Side-chain changes at the interface between an antibody Fv and BC_4937

The surface covered by the binder on BC_4937, a UPF0349 protein from Bacillus cereus, consisted of an acidic helix near the C-terminus, a short strand and the neighbouring loops. The binder was an antibody Fv, numbered here sequentially along each chain. All structures and effects on binding described below were computed, and should be read as plausible estimates rather than measurements.

Target sequence: MIKPLIEFCVGNLASGSQAALEKLEKDPNLDVMEYGCLGYCGICFEGPFALVNGEVVQGATVEELVNNVYEYLDENPMF

Starting design: VH: EVQLVQSGAEVKKPGESLKISCKGSGYDFAEKSLGWVRQMPGKGLEWMGIIWVLYNVTRYSPSFQGQVTISADKSITTAYLQWSSLKASDTAMYYCARLKRDGNRVEYHWGQGTLVTVSS VL: DIVMTQTPLSSPVTLGQPASISCRSSQSLLDNLGRIRLYWLQQRPGQPPRLLIYEASNRASGVPDRFSGSGAGTDFTLKISRVEAEDVGVYYCMQSVQLPKTFGGGTKVEIK

Backbone model:
């Protein structure tokens, strides 16, 4: 089974999304990766975000970002 | 088609434990989330929490955090709502429900409800 | 938590006349994909709720065209153009933009 890919950019992690990465990394059903730049510099400093299978998911807080990742996966299941 | 079938009504005393069930069919139970909603007699709807079944992740409304446990057993396509010690104020109708977005189409499937009565 | 405020609490209506139900949220229900996460539910007497309108304005499958939803931002309206006997029940708005999901207090529609 292919695991969903959750990607964080280093700039966003430094701006406050680190705790979201740490929470999601604990889930063995997810592949969580960090990269230097994901090409989303315009939103990188506007609040927590991640890519979920290549799609932008944001939250007003870390907790909301994590919840929104799971909601996105629920609405957009893998194969 | 999609069905959510709940366990039967319960009459209990304060302090007793209870586990009610919601069996899903007609869809891939493990791939989809399931929520629980309370409706106290004569009152409105209250969202209690959700389980993302595939990930075994739960979230609760602050009003219900620590009051109930939501769980699921994928092997029998069944979700559970559980109390360790019932209170009279737990008397209510309890629904399981599944909100599904599939592209631009949205469906909201509801179980038939389980009436829980807690009285001395 | 997002507070959902519904008015009126009760809407007695003569058969064939319109009904209008208001729902206000304490903050925007727009998600990052541009969708308005506002839903209208109908609960007929003795039945579980059912979905009427999703994403503010889209009728769910099997819902008659006399039901319509509108609104954006924080102000939303459900309208029934001509109330029929089977429309009796309680109507709820619900937001799904963040957890906990929250409902309005409900509006009872009844025939007078």
């Amino acid at each position: 089974m292919i695991k969903p890919l959750i990607e964080f950019c280093v700039g966003n992690l430094a701006s406050g999304s680190q705790a979201a990465l740490e929470k999601l990394e604990k889930d063995p059903n997810l592949d969580v990766m960090e990269y230097g730049c994901l090409g989303y510099c315009g939103i990188c400093f506007e609040g927590p975000f991640a890519l979920v299978n290549g799609e932008v998911v944001q939250g007003a807080t870390v907790e909301e970002l994590v919840n929104n990742v799971y909601e996105y996966l629920d609405e957009n299941p893998m194969f | 088609e999609v069905q959510l079938v709940q366990s039967g009504a319960e009459v209990k005393k304060p302090g007793e434990s209870l586990k009610i069930s919601c069996k899903g069919s007609g869809y891939d139970f493990a791939e989809k989330s399931l929520g629980w909603v309370r409706q106290m007699p004569g009152k409105g709807l209250e969202w209690m929490g959700i389980i993302w079944v595939l990930y075994n992740v739960t979230r609760y409304s602050p009003s219900f955090q620590g009051q109930v446990t939501i769980s699921a057993d994928k092997s029998i396509t069944t979700a559970y709502l559980q109390w360790s010690s019932l209170k009279a104020s737990d008397t209510a109708m309890y629904y399981c429900a599944r909100l599904k977005r599939d592209g631009n189409r949205v469906e909201y499937h509801w179980g038939q409800g389980t009436l829980v009565t807690v009285s001395s | 938590d997002i507070v959902m405020t519904q008015t009126p609490l009760s809407s007695p209506v003569t058969l064939g006349q319109p009904a209008s139900i208001s729902c206000r949220s304490s903050q925007s229900l727009l998600d990052n994909l541009g969708r308005i996460r506002l839903y209208w539910l109908q609960q007929r007497p003795g039945q579980p709720p059912r979905l009427l309108i999703y994403e503010a304005s889209n009728r769910a499958s099997g819902v008659p065209d006399r039901f319509s939803g509108s609104g954006a931002g924080t102000d939303f309206t459900l309208k029934i153009s001509r109330v029929e006997a089977e429309d009796v029940g309680v109507y709820y708005c619900m937001q799904s933009v963040q957890l906990p999901k929250t409902f309005g207090g409900g509006t009872k529609v009844e025939i007078k």

In the starting model, heavy-chain Trp52 lay against Asn67, Tyr70, Glu71 and Asp74 of the target helix, flanked by heavy-chain Ser33, Tyr55, Val57 and Arg59. Light-chain Asn32, Arg37 and Leu99 met target Val56, Glu75 and Asn67, respectively. Each step was made on the best design so far, the incumbent, and judged against it.

The first change, heavy-chain K32Y in CDR-H1, was predicted to impair binding. Lysine and tyrosine alike only grazed target Asp74 and Pro77, although the pose shifted and contacts formed elsewhere. The cost may have come from removing a positive charge beside an acidic surface.

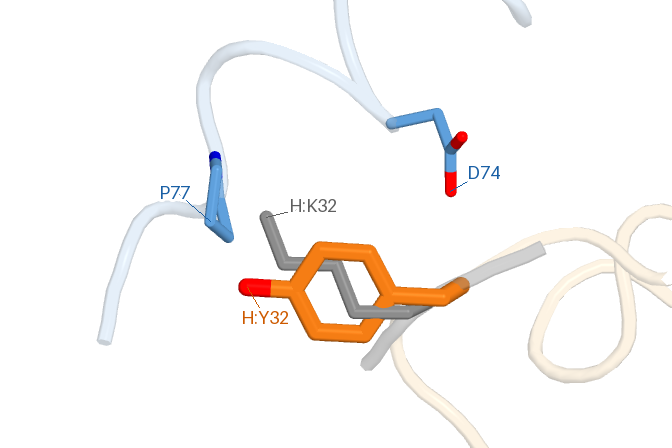
Heavy-chain K32Y, with the old side chain in gray, the new one in orange, and target Asp74 and Pro77 in blue. In every panel, a dashed line is a polar contact in that particular model; the text goes by what most predictions agree on, which may be fewer bonds.

Heavy-chain R59Q, in CDR-H2, ranked far lower. The arginine had rested against target Asn67 and hydrogen-bonded to it, whereas the glutamine variant could not be placed reliably on the target. Loss of that contact was a possible cause.

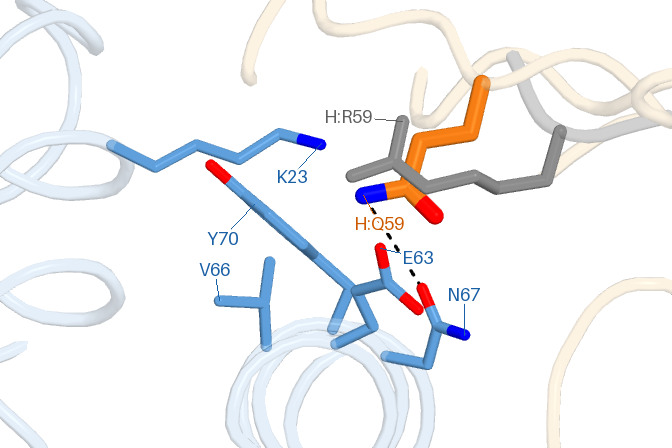
Heavy-chain R59Q with target Lys23, Glu63, Val66, Asn67 and Tyr70.

With heavy-chain K32N, predicted affinity decreased sharply. No dependable pose emerged, and the lysine's marginal contacts with target Asp74 and Pro77 hardly explained so large an effect. Like tyrosine, however, asparagine removed the positive charge.

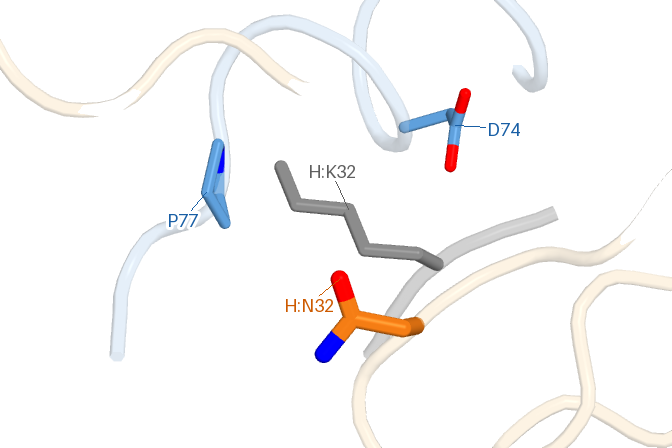
Heavy-chain K32N with target Asp74 and Pro77.

Heavy-chain K32R ranked about level with the incumbent and was not kept. The arginine sat at another part of the helix, forming salt bridges with target Glu64 and Glu71 and a hydrogen bond to Asn68, while heavy-chain Asp28 came unfavourably close to target Glu64. Together, the substitutions at this position suggested that charge mattered more than any particular contact.

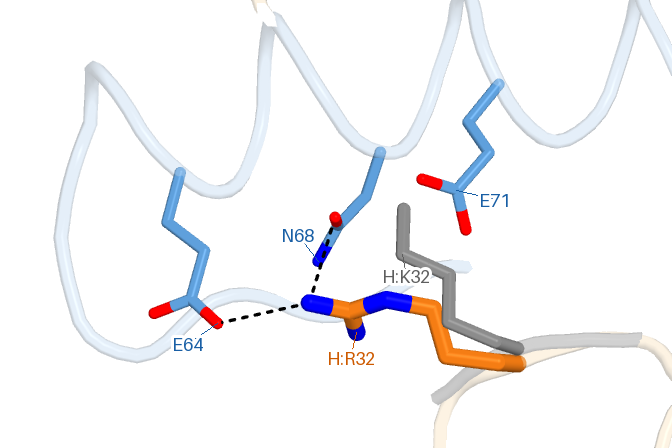
Heavy-chain K32R with target Glu64, Asn68 and Glu71, the old binder laid onto the new pose.

In CDR-L3, light-chain L99S left predicted affinity essentially unchanged. Leucine had leaned on target Asn67, while serine, in a rearranged complex, merely brushed Pro77 and Phe79. New contacts, including a salt bridge from heavy-chain Lys32 to target Glu64, may have compensated. Leucine was retained.

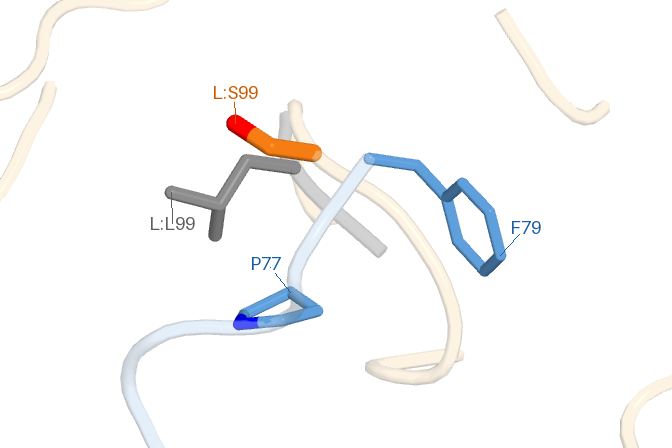
Light-chain L99S with target Pro77 and Phe79, the old binder superimposed on the new pose.

Light-chain L99Y gave a far poorer predicted binder. The leucine's packing against target Asn67 gave way to a complex with no trustworthy arrangement. Since the small serine had been tolerated, the aromatic ring was perhaps too bulky for this site.

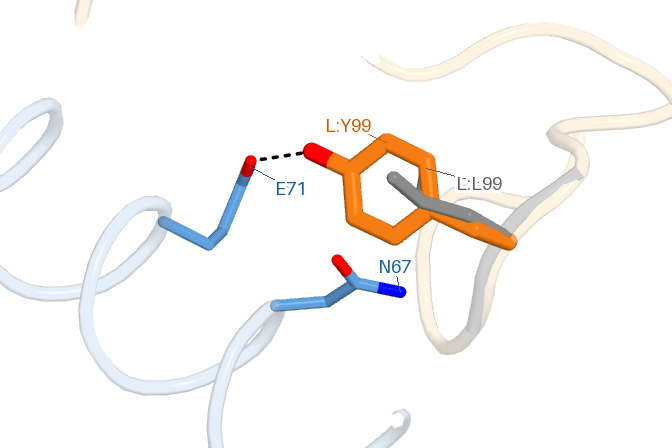
Light-chain L99Y with target Asn67 and Glu71.

The next step combined heavy-chain K32Y, R59Q and R101H, and the modelled interaction became much weaker. Heavy-chain Arg101, in CDR-H3, had only skimmed target Glu75, and the variant's contacts could not be assigned. The other two changes had each been unfavourable alone, so the histidine's share was unknown. All three removed positive charge.

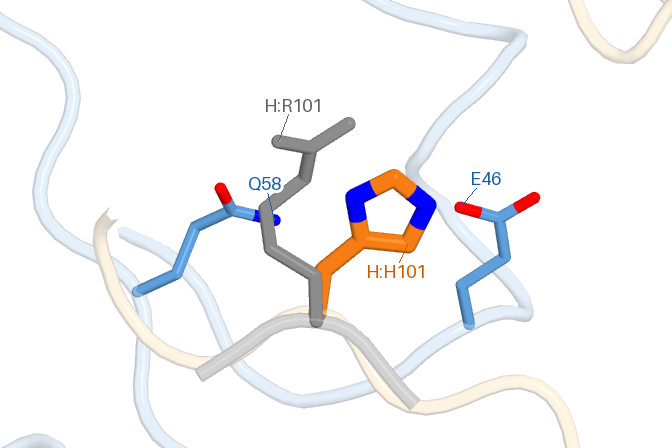
Heavy-chain R101H with target Glu46 and Gln58, the old binder laid onto the new pose.

Heavy-chain R101K made no appreciable difference to the ranking. Lysine preserved both the charge and the faint contact with target Glu75. The pose shifted, letting light-chain Arg35 and Lys101 form salt bridges with target Glu75 and Glu71, respectively, but these brought no net gain and the incumbent stayed.

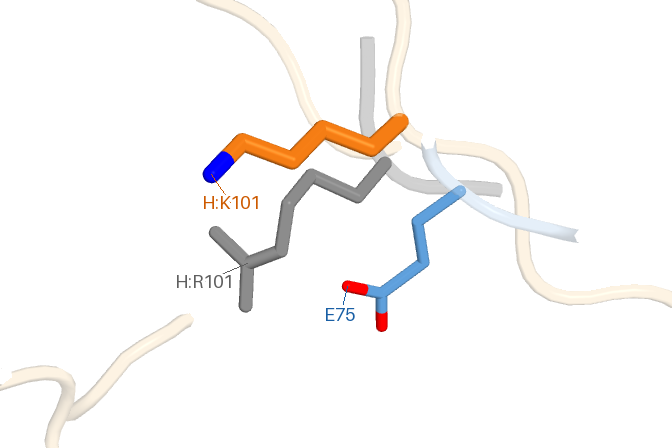
Heavy-chain R101K with target Glu75.

Predicted affinity decreased with heavy-chain Y55H, in CDR-H2. Tyrosine had spanned target Asn29, Tyr70 and Leu73, linking a loop to the helix. In a shifted pose, histidine hydrogen-bonded to target Asp27 and lay against Asp27, Leu30 and Tyr70. The smaller, more polar ring probably offered less useful packing, notably at Leu73.

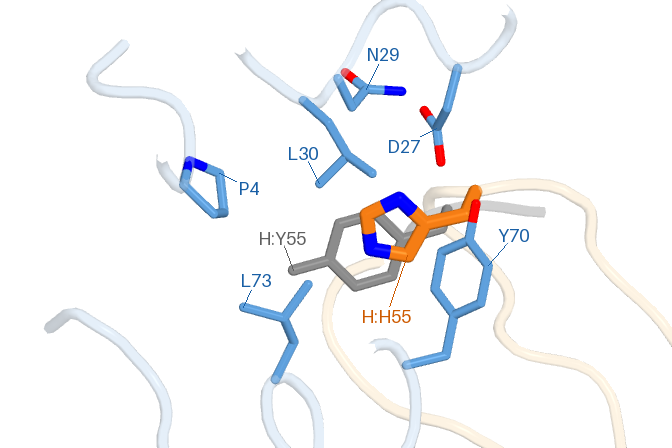
Heavy-chain Y55H with target Pro4, Asp27, Asn29, Leu30, Tyr70 and Leu73.

Heavy-chain K32Y and W52Y, together with light-chain Q98R, ranked far lower. These changes replaced the central CDR-H2 tryptophan and two peripheral residues, including a CDR-L3 glutamine just within reach of target Glu64. No credible pose remained to interpret, and although K32Y had been unfavourable alone, the loss could not be apportioned.

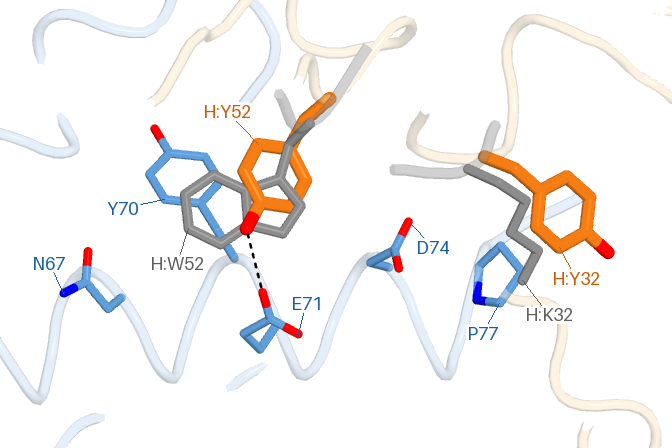
Heavy-chain W52Y and K32Y with target Asn67, Tyr70, Glu71, Asp74 and Pro77.

Light-chain K101Y, in CDR-L3, was predicted to improve binding, and this variant replaced the starting design as the incumbent. Lysine had scarcely reached target Glu71, whereas tyrosine hydrogen-bonded to it as the pose adjusted. A well-placed neutral donor apparently served better here than a loosely engaged charge.

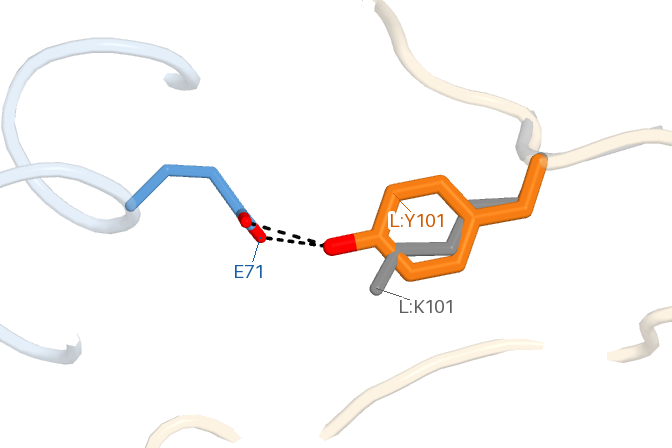
Light-chain K101Y with target Glu71.

On this new background, heavy-chain W52R weakened the modelled interaction. Tryptophan had covered target Asn67, Tyr70, Glu71 and Asp74, and by now also donated a hydrogen bond to Glu71. Arginine, in a different pose, bonded to the backbone of target Val56 and lay against Tyr72. Even on an acidic helix, positive charge seemed no substitute for a broad aromatic face.

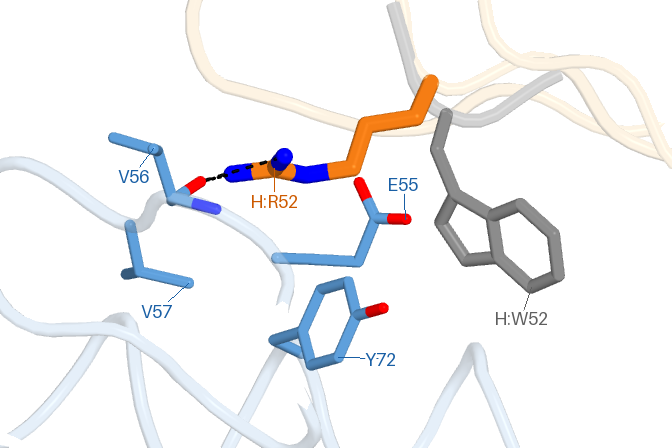
Heavy-chain W52R with target Glu55, Val56, Val57 and Tyr72, the old binder overlaid on the new pose.

Heavy-chain D28N with light-chain L33R and Y101R produced a better predicted binder, and all three changes were carried forward. Light-chain Arg33, in CDR-L1, packed against target Tyr72, where leucine had made no lasting contact. Light-chain Arg101 replaced the tyrosine's hydrogen bond to target Glu71 with a salt bridge. Heavy-chain position 28, in CDR-H1, had no stable partner before or after. Each change made the Fv more positive, which plausibly suited the target, but none was tested alone.

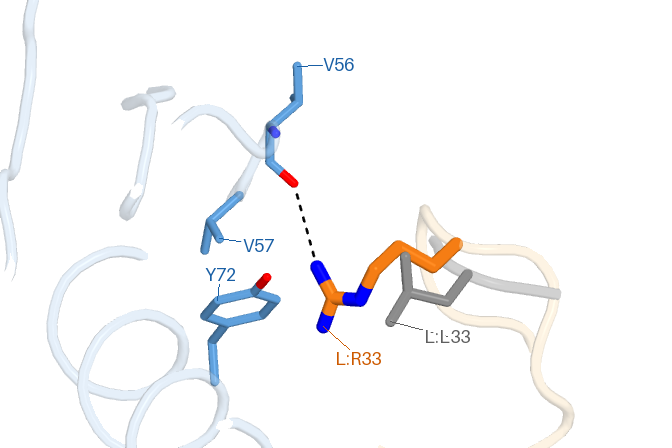
Light-chain L33R with target Val56, Val57 and Tyr72.

Predicted affinity increased slightly with heavy-chain L54F, in CDR-H2, and the change joined the incumbent. Leucine had made only glancing contact with target Asn29, while phenylalanine settled against both Asn29 and Phe79. The larger ring presumably reached loop surface that leucine had left uncovered.

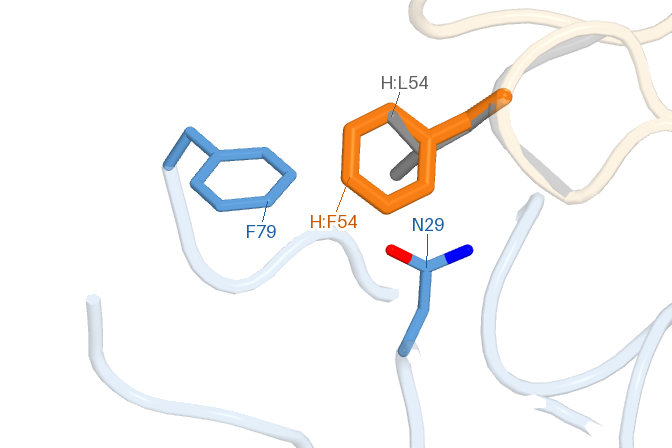
Heavy-chain L54F with target Asn29 and Phe79.

A step combining heavy-chain E31L and W52Y with light-chain L99S ranked far lower. The Fv adopted another pose, in which heavy-chain residue 31, in CDR-H1, moved from target Phe79 to Gln58. Heavy-chain Tyr52 left the tryptophan's site for target Glu55, Val56 and Tyr72, and light-chain residue 99 traded target Asn67 for tenuous contacts with Pro77 and Phe79. The displacement probably explained the loss, though no single change could be blamed.

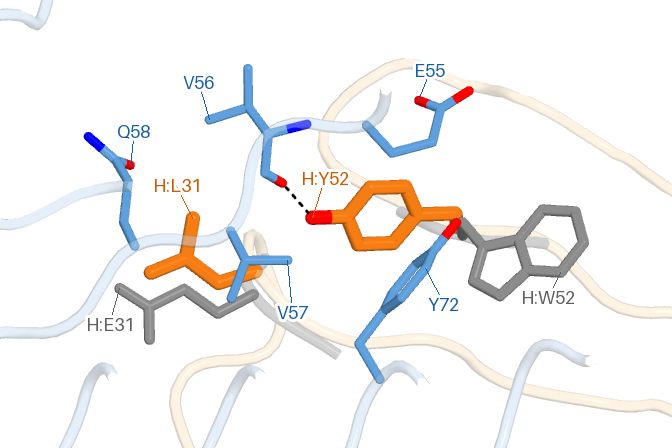
Heavy-chain W52Y and E31L with target Glu55, Val56, Val57, Gln58 and Tyr72, the old binder laid onto the new pose.

Made alone, heavy-chain W52Y left the modelled interaction about as strong as before, and it was not adopted. Tyrosine no longer covered target Asn67, but kept the packing against Tyr70, Glu71 and Asp74 and the hydrogen bond to Glu71. An aromatic ring bearing a donor thus appeared sufficient, and this change was unlikely by itself to explain the losses in the earlier combinations.

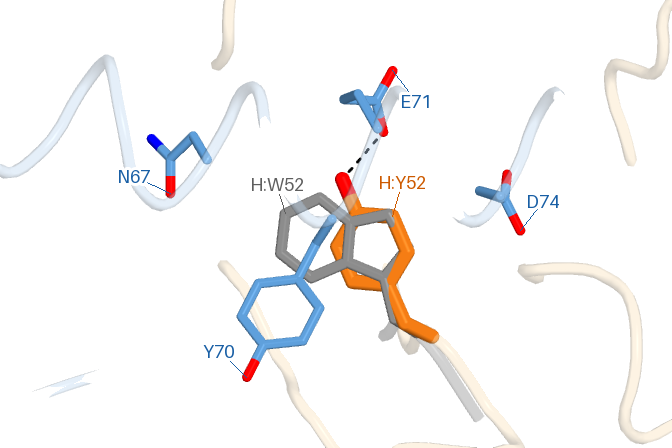
Heavy-chain W52Y with target Asn67, Tyr70, Glu71 and Asp74.

Heavy-chain S33K, in CDR-H1, was predicted to impair binding severely. Serine had held target Asp74 through both backbone and side-chain hydrogen bonds, and the lysine variant found no convincing placement. Although lysine complements aspartate in charge, it was probably too long for this close arrangement.

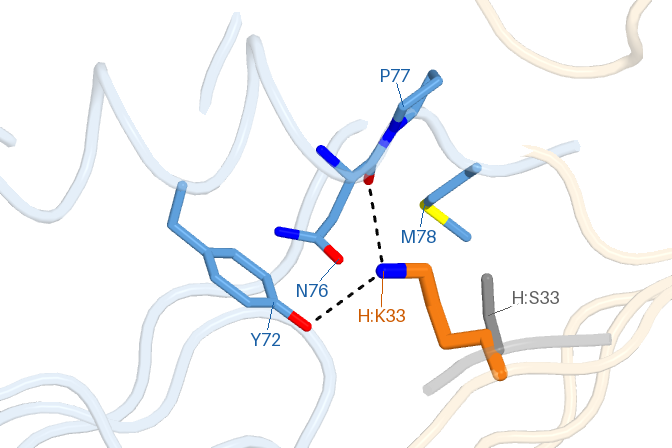
Heavy-chain S33K with target Tyr72, Asn76, Pro77 and Met78, the old binder superimposed on the new pose.

Heavy-chain E31R ranked much the same as the incumbent, which was retained. Glutamate had lain against target Phe79, while arginine only grazed Met1, Asp74 and Met78. Elsewhere, heavy-chain Arg59 gained a salt bridge with target Glu63, but heavy-chain Lys32 lost its hydrogen bond to the backbone of target Asp74. Reversing a charge at this edge seemed merely to redistribute contacts.

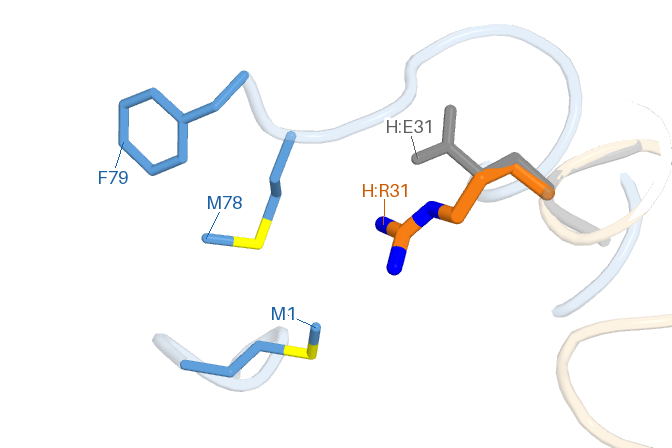
Heavy-chain E31R with target Met1, Met78 and Phe79.

Heavy-chain W52Y and R59N with light-chain Q98Y gave a slightly poorer predicted binder. Heavy-chain Tyr52 stayed on the helix and hydrogen-bonded to target Asn67, against which heavy-chain Asn59 now only packed. Light-chain Tyr98 remained as marginal to target Glu64 as glutamine had been, while light-chain Arg33 and Arg37 switched acidic partners. The loss was much milder than with R59Q, perhaps because tyrosine took over the bond to Asn67, although the background also differed.

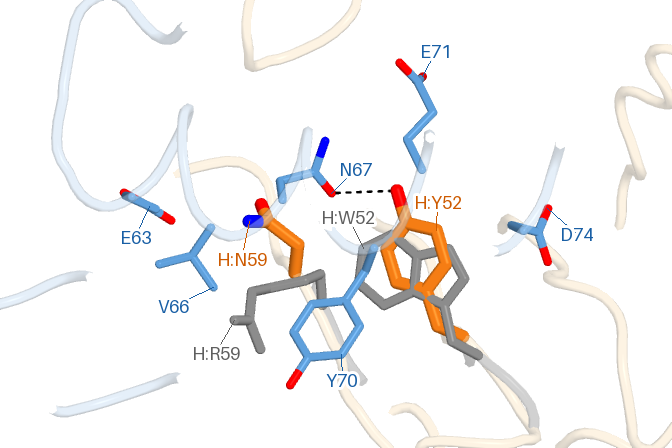
Heavy-chain W52Y and R59N with target Glu63, Val66, Asn67, Tyr70, Glu71 and Asp74.

The best design overall carried heavy-chain D28N and L54F and light-chain L33R and K101R, the last reached by way of tyrosine. It ranked far higher than the starting design, and its interface was predicted with moderate confidence.

Final design: VH: EVQLVQSGAEVKKPGESLKISCKGSGYNFAEKSLGWVRQMPGKGLEWMGIIWVFYNVTRYSPSFQGQVTISADKSITTAYLQWSSLKASDTAMYYCARLKRDGNRVEYHWGQGTLVTVSS VL: DIVMTQTPLSSPVTLGQPASISCRSSQSLLDNRGRIRLYWLQQRPGQPPRLLIYEASNRASGVPDRFSGSGAGTDFTLKISRVEAEDVGVYYCMQSVQLPRTFGGGTKVEIK

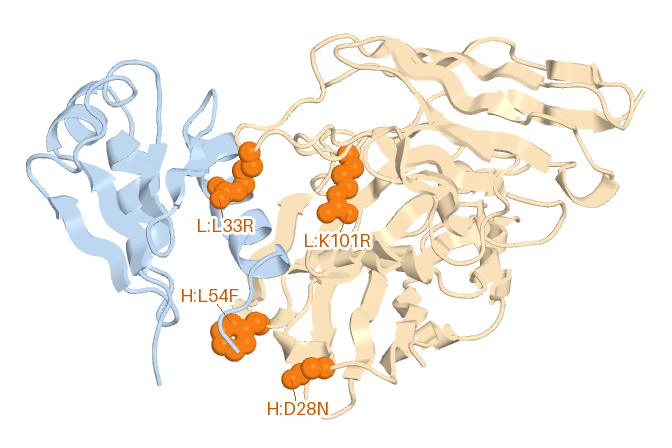
The whole final complex, with the target in pale blue, the binder in pale orange and the side chains that differ from the start as orange spheres.

Taken together, the predictions favoured an aromatic centre on the target helix. Heavy-chain position 52 was best served by tryptophan or tyrosine over target Tyr70, Glu71 and Asp74. Beside it, heavy-chain position 55 preferred tyrosine to histidine, and position 54 gained a little from phenylalanine reaching target Asn29 and Phe79. The favoured polar anchors were the small heavy-chain Ser33 at target Asp74 and, less certainly, heavy-chain Arg59 at target Asn67.

Around this centre, the predictions favoured donors and positive charge: lysine or arginine at heavy-chain positions 32 and 101, and tyrosine or arginine at light-chain position 101 to engage target Glu71. In the best model, light-chain Arg33 and Arg37 also paired with target Glu55 and Glu75, respectively, though their separate contributions were untested. The changes to avoid were neutralising heavy-chain Lys32, placing a bulky ring at light-chain position 99, and putting long basic side chains in place of heavy-chain Ser33 or Trp52, where fit appeared to matter more than charge.